Designing a minibinder against an Actinomycetes glutathione S-transferase

The target is glutathione S-transferase from Actinomycetes, possibly a single domain of it: MPAPLIWHITELSAWEAAVRAGSYTRATRGRALSEVGYIHACWPEQVSMVAKRVYPDRPADLVILEIDVARVEAAGVAVDIEADDDGAGRGYPHIKGPLPVTAVLRLRRTKWIGREFVVVA

The starting binder is: QLSFDEMAGEVKAGLLEVVGDPAAVESFYRTLKASGSEEYVRSLYRSLEERAAAERRSGRSSRRRFAR

Predicted starting complex, target first:
């Protein structure tokens, strides 16, 4: 089976800084990996709900990092799936260390159409 | 104006400076070339060019110049 792809919403400027540094270390909006202990990720079908929860002010500069789990793990960083409160969903991927930029296969462009978060490319 | 292959090569060189795993950089470079995504390669190139320019402004020794 091909290695799974997981998504992480971030600001374009945060990604650009990570490219210059060689690794991405933001856990989620406003929180560093060192503070939280892991980077929040999601499955593609979870992305709209995550965007609404984390970015309720709907900023225009959001991108999606499309992450190859196999490359994350090859760099020595575990990816764990953490069940939600009721255990009903697929859970949420947690990247348990710095995300090497070489694990990000592409960026997806996004926009807000009203209150809806839309992946446009 | 740089071609796709020229930009991809400069991205590889720039990442080798900041990523401590040359094998991962080589594998990533081959993936970038196989994907053919000029938009993604250009975005990476611009970020690494910005790093190189900032290094030149600070007076730190950077021999590489990225084309505009």
């Amino acid at each position: 089976m091909p290695a799974p792809l997981i998504w992480h919403i971030t600001e374009l400027s945060a990604w650009e800084a990570a490219v210059r540094a060689g690794s991405y270390t933001r856990a989620t909006r406003g929180r560093a990996l060192s503070e939280v202990g892991y980077i929040h990720a999601c499955w593609p079908e979870q992305v709209s709900m995550v965007a609404k929860r984390v970015y309720p002010d709907r900023p225009a500069d959001l991108v999606i990092l499309e992450i190859d789990v196999a490359r994350v793990e090859a760099a020595g960083v575990a990816v764990d799936i953490e069940a939600d409160d009721d255990g009903a969903g697929r859970g949420y991927p947690h990247i348990k260390g710095p995300l090497p930029v070489t694990a990000v296969l592409r960026l997806r462009r996004t926009k807000w159409i009203g209150r809806e978060f839309v992946v446009v490319a | 104006q740089l071609s796709f292959d020229e930009m991809a090569g400069e991205v590889k060189a720039g990442l080798l400076e900041v990523v401590g795993d040359p094998a991962a950089v080589e594998s990533f470079y081959r993936t970038l070339k196989a994907s053919g995504s000029e938009e993604y390669v250009r975005s990476l190139y611009r970020s690494l060019e910005e790093r190189a320019a900032a290094e030149r402004r600070s007076g730190r020794s950077s021999r590489r110049r990225f084309a505009r």

All structures and binding effects described here are computed predictions, and none has been measured.

What happens when the binder's Tyr40, in helix 3, is changed to Trp?

Result: The substitution is predicted to be very harmful. Tyrosine lies against the target's strand at Leu105, Arg106 and Leu107 and hydrogen-bonds to the backbone of Val104. Tryptophan keeps that packing, reaches Trp15 and bonds to the Leu105 backbone instead. The contacts alone do not explain so large a loss.

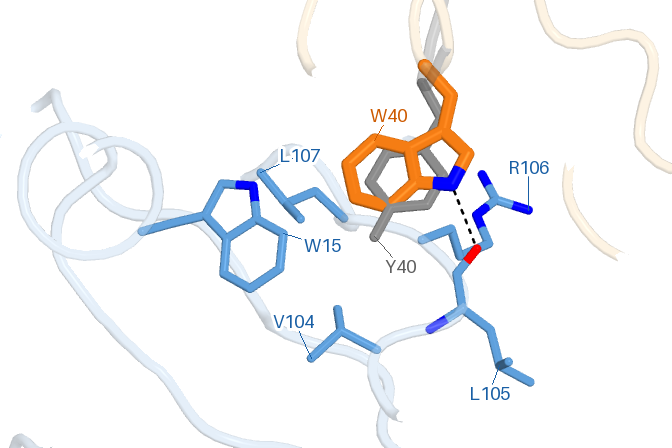
Tyr40 to Trp, with the old side chain gray, the new one orange, and target Trp15 and Val104 to Leu107 blue. Only one of the repeated predictions is pictured each time, with dashes for its possible hydrogen bonds; a bond that most other predictions lack is treated as absent in the text.

What if the binder takes Phe28 to Tyr together with Tyr40 to Glu?

Result: This variant is far inferior by the score, and cannot be placed reliably on the target. Phe28, in helix 2, had rested on target Thr102. Both substitutions make a packing residue more polar, and either could be responsible.

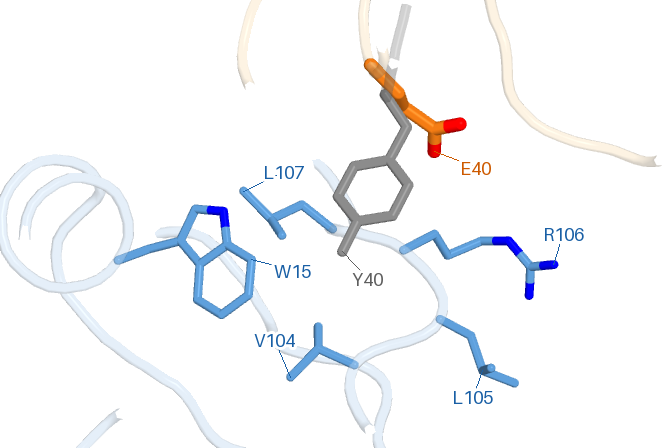
Tyr40 to Glu, with target Trp15 and Val104 to Leu107.

How does Tyr29 to Arg, in the binder's helix 2, fare?

Result: It is predicted to destabilize the complex severely, leaving no dependable pose. Tyr29 has no consistent contact with the target, so the interface offers no explanation. The ring may support the binder's own fold.

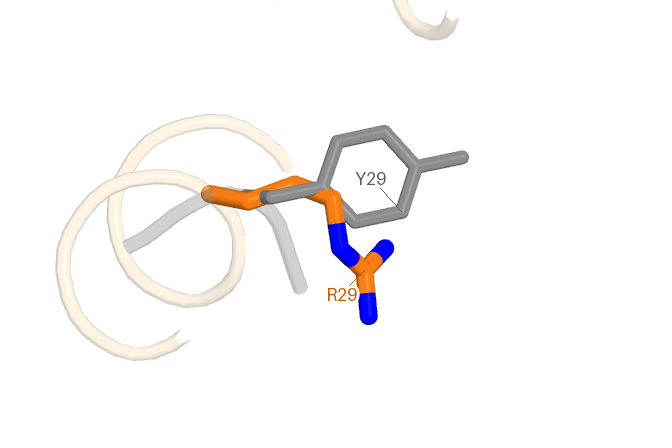
Tyr29 to Arg overlaid on the earlier pose, with no target residue near enough to draw.

What about Ser27 to Ala in the same helix?

Result: The binder is predicted to bind more tightly. Serine only grazes target Arg71, whereas the alanine's backbone hydrogen-bonds to it. Alanine favors helices and may steady this stretch. The substitution is carried forward into the best design so far.

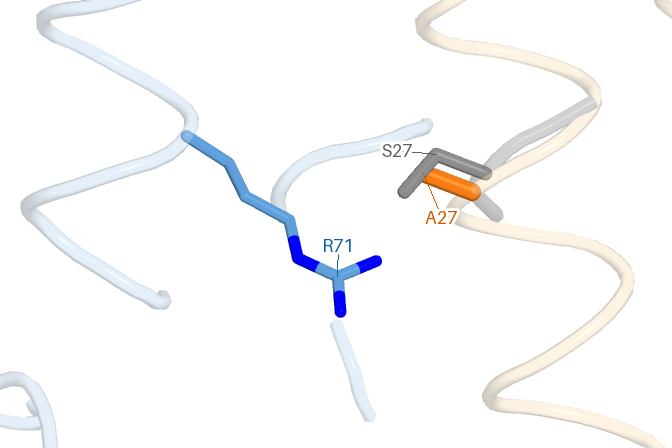
Ser27 to Ala, with target Arg71.

What does Val25 to Leu, also in the binder's helix 2, do?

Result: Weaker binding is predicted. Both side chains merely brush target Thr102, so the extra carbon gains nothing visible, and the reason for the loss is unclear.

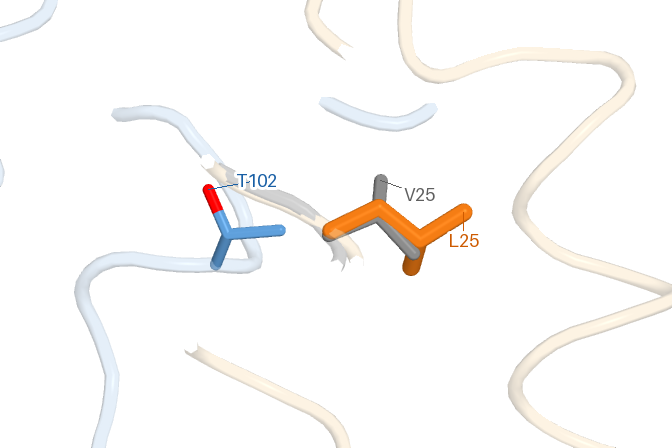
Val25 to Leu, with target Thr102.

Suppose the binder's Leu48, in helix 3, becomes Tyr?

Result: The change is predicted to be harmful. Leucine sits against target Val19. Tyrosine keeps that contact, bonds to the Val19 backbone and reaches Arg20, while binder Leu44 meets target Trp15. However, the binder's own Val19 leaves target Thr102, and Ala27 loses its bond to Arg71. The larger ring may shift the binder, trading one side of the interface for the other.

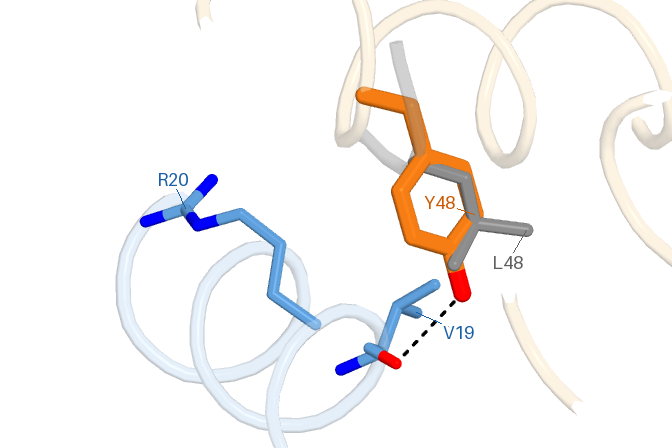
Leu48 to Tyr, with target Val19 and Arg20.

What follows from Glu50 to Phe, further along that helix?

Result: It is predicted to be harmless but no improvement, and Glu50 stays. Glutamate lies against target Arg20 and forms a salt bridge with it, while phenylalanine keeps only the packing. An aromatic ring against arginine may make up for the lost charge pair.

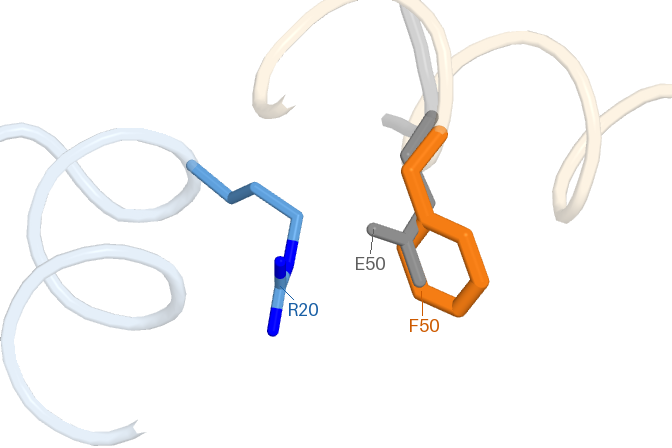
Glu50 to Phe, with target Arg20.

And Val19 to Ile, in the loop after the binder's helix 1?

Result: The binder is predicted to bind much more weakly. Valine touches both Gly22 and Thr102 of the target. Isoleucine keeps only Gly22, and the bond from binder Ala27 to target Arg71 disappears. This spot seems to have little room for an added methyl group.

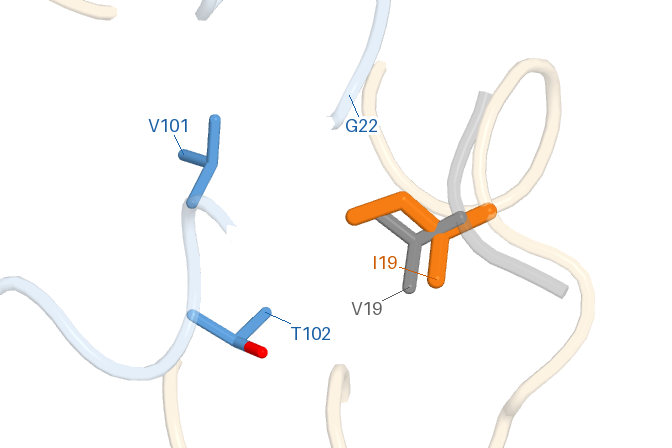
Binder Val19 to Ile, with target Gly22, Val101 and Thr102.

How does the binder respond to Leu15 to Phe with Leu44 to Pro?

Result: The pair is far inferior by the score, with no trustworthy placement. Leu15, in helix 1, had skimmed target Val19, Val101 and Thr102, and Leu44 had pressed on target Val19. Proline probably disrupts helix 3, though its effect cannot be separated from that of phenylalanine.

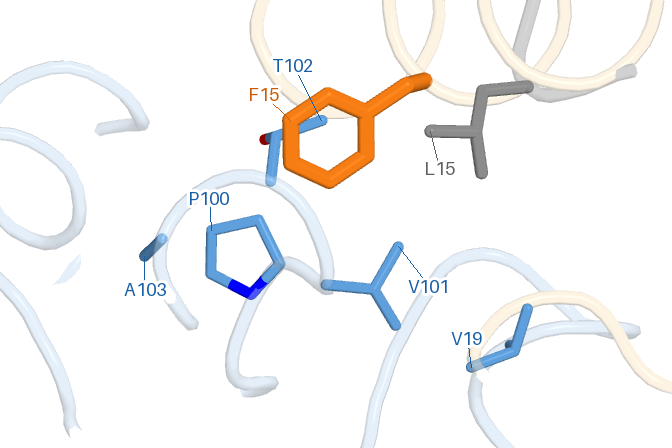
Leu15 to Phe overlaid on the earlier pose, with target Val19 and Pro100 to Ala103.

What comes of Glu39 to Trp with Tyr40 to Gln, side by side in the binder's helix 3?

Result: Predicted binding is about unchanged, and neither is kept. Trp39 replaces a salt bridge to target Arg109 with packing on Leu107 and Arg109. Gln40 gives up much of the tyrosine's packing, but still touches Arg106 and bonds to the Leu107 backbone. Elsewhere, binder Ala24 meets target Thr102 and binder Thr31 meets Leu105, while Ala27 loses its bond to Arg71. Gains and losses appear to cancel.

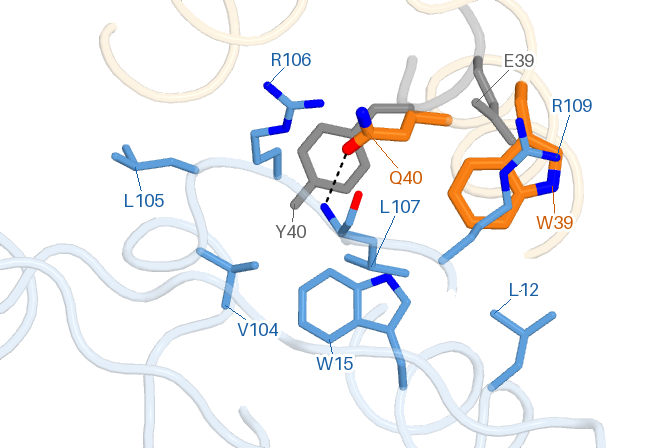
Glu39 to Trp and Tyr40 to Gln, with target Trp15, Val104 to Leu107 and Arg109.

What if the binder's Phe28 becomes Leu and its Leu44 becomes Lys?

Result: Together they are predicted to destabilize the complex greatly, and the pose becomes uncertain. One shrinks the side chain on target Thr102, and the other brings a charge to the nonpolar target Val19. Either could be costly.

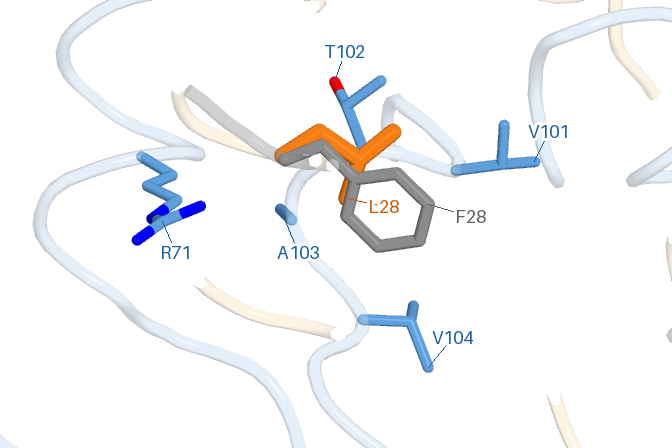
Phe28 to Leu overlaid on the earlier pose, with target Arg71 and Val101 to Val104.

And if Phe28 to Leu is paired with Tyr40 to Leu?

Result: Much weaker binding is predicted, again without a reliable pose. The binder loses the ring on target Thr102 and the ring spanning Trp15 and the strand. Leucine is hydrophobic too, but lacks their flat surface and tyrosine's hydroxyl.

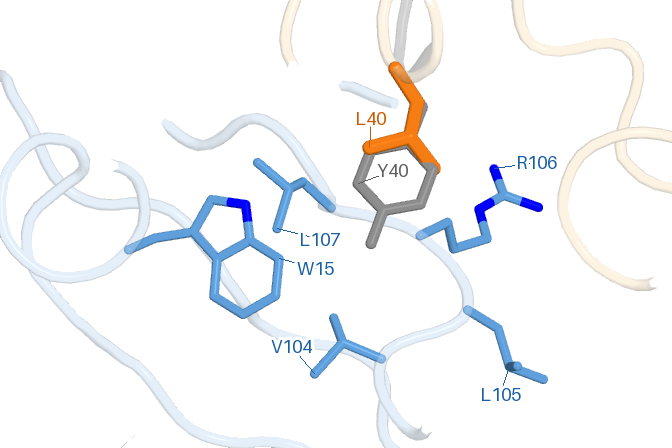
Tyr40 to Leu overlaid on the earlier pose, with target Trp15 and Val104 to Leu107.

What do Leu15 to Thr and Ser47 to Glu do to the binder?

Result: They are predicted to be very harmful, and no clear arrangement emerges. Ser47, in helix 3, had been tucked against target Val19, where a longer, charged side chain may fit poorly. Threonine could also weaken helix 1.

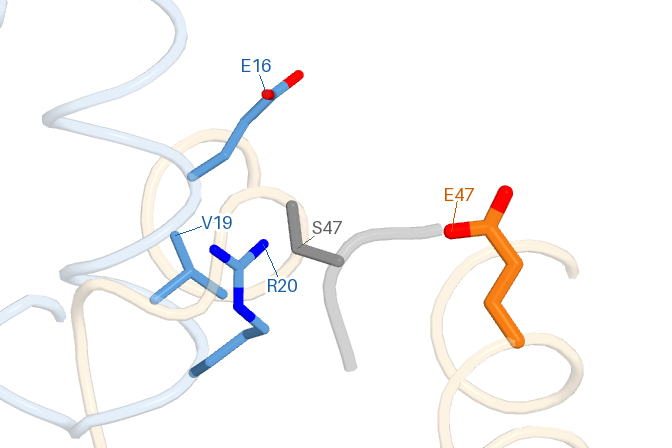
Ser47 to Glu overlaid on the earlier pose, with target Glu16, Val19 and Arg20.

How does the binder fare with Leu15 to Lys and Val25 to Tyr?

Result: By the score it is far inferior, and its position on the target is unresolved. Both original residues touch the target only lightly, near Thr102. Added charge or bulk may upset the binder's own packing, but the contacts cannot tell us.

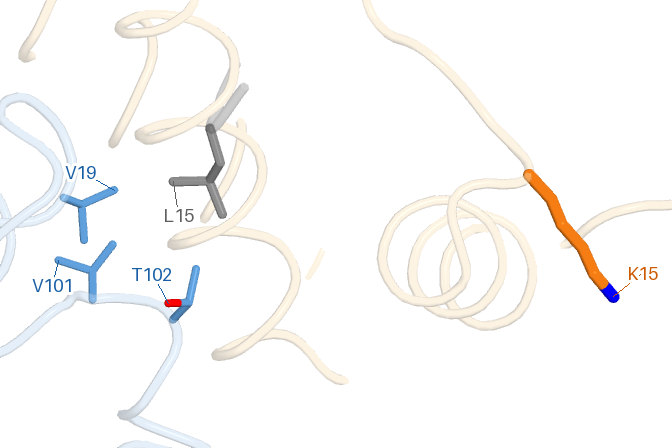
Leu15 to Lys overlaid on the earlier pose, with target Val19, Val101 and Thr102.

What about the binder's Tyr40 to Val on its own?

Result: A large loss of stability is predicted for the complex, with no credible pose. Here the effect belongs to position 40 alone. Valine is probably too short to cover target Trp15 and Leu105 to Leu107, and its side chain cannot hydrogen-bond to Val104.

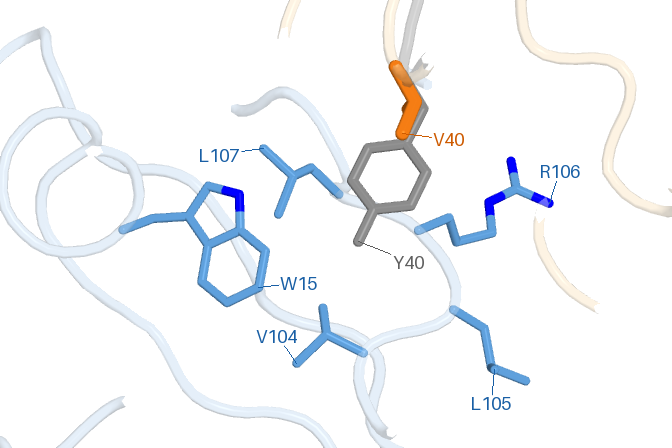
Tyr40 to Val overlaid on the earlier pose, with target Trp15 and Val104 to Leu107.

What happens with Thr31 to Glu in the binder's helix 2, plus Ser37 to Asp in the following loop?

Result: The pair is predicted to be helpful, and both join the best design so far. Threonine's hydrogen bond to target Arg71 gives way to glutamate's packing and salt bridge. Asp37 just reaches target Arg106, where serine had no lasting contact. Acids near arginines plausibly explain the gain, although this round cannot divide the credit.

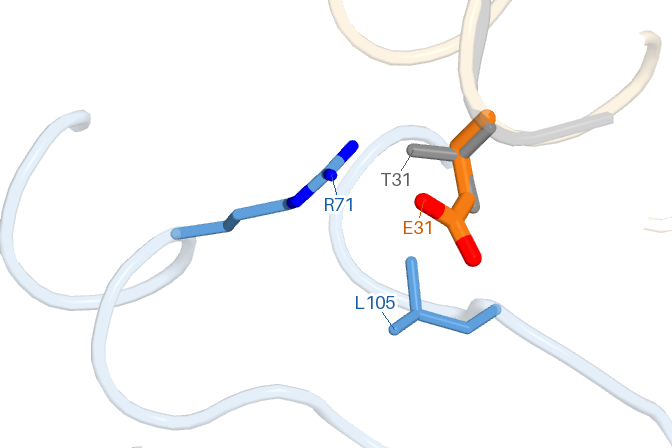
Thr31 to Glu, with target Arg71 and Leu105.

What does Leu15 to Phe with Tyr40 to Ile do to this binder?

Result: The variant is predicted to bind far more weakly and has no settled pose. Like valine, isoleucine lacks the ring and hydroxyl that meet the target's strand, though Phe15 may also contribute.

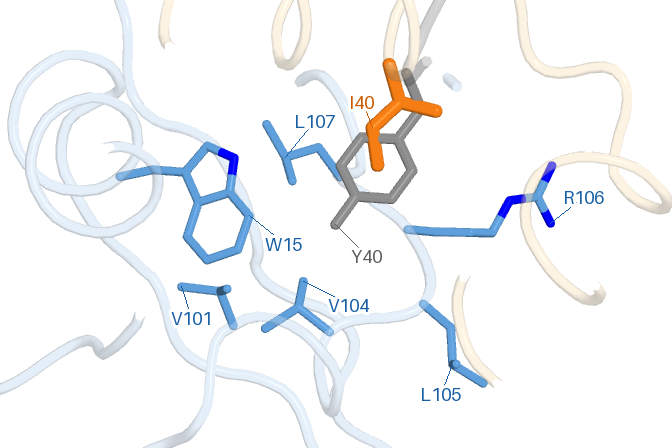
Tyr40 to Ile, with target Trp15, Val101 and Val104 to Leu107.

And Val25 to Thr with Tyr40 to Gln?

Result: This combination is predicted to be very harmful. Thr25 grazes target Thr102 as valine did. Gln40 touches Arg106 and bonds to the Leu105 backbone, but loses the packing on Trp15, Leu105 and Leu107, and binder Val18 slips off target Ala21. Trp39 may have compensated for glutamine earlier, but Thr25 and the changed background cloud that comparison.

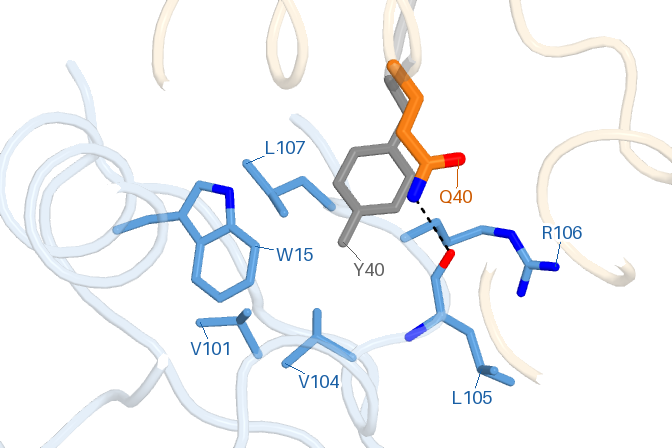
Tyr40 to Gln, with target Trp15, Val101 and Val104 to Leu107.

The best design overall carries Ser27 to Ala, Thr31 to Glu and Ser37 to Asp. It is far superior to the start by the score, and its interface is predicted with confidence: QLSFDEMAGEVKAGLLEVVGDPAAVEAFYRELKASGDEEYVRSLYRSLEERAAAERRSGRSSRRRFAR

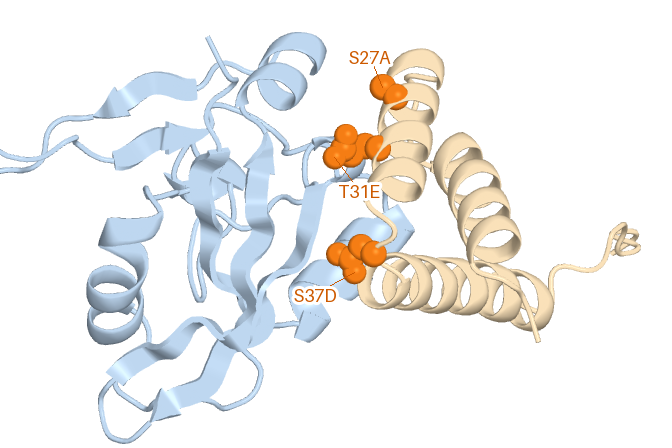
The final complex, with the target pale blue, the binder pale orange and the substituted side chains as orange spheres.

What, then, does this target want? The predictions favor tyrosine at binder position 40, covering the target's Trp15 and strand while bonding to the Val104 backbone. They favor keeping Phe28 against target Thr102, although it was only ever changed alongside other residues. Binder Val18 and Val19 supply compact nonpolar contacts around target Gly22, and Leu44, Ser47 and Leu48 surround target Val19 with uncharged side chains.

The target's arginines suit acidic partners: Glu31 for Arg71, Glu39 for Arg109, Glu50 for Arg20 and perhaps Asp37 for Arg106. Phenylalanine does about as well at 50, and binder Arg51 also holds target Arg20 through packing and a backbone hydrogen bond. Alanine is preferred to serine at 27.

The predictions argue against extra bulk at binder positions 19, 25, 40 and 48, and against trading Tyr40 for an aliphatic residue. They also counsel caution with Tyr29 and Leu15, which touch the target little or not at all, yet were never replaced without a large predicted loss, in Leu15's case always with a second substitution.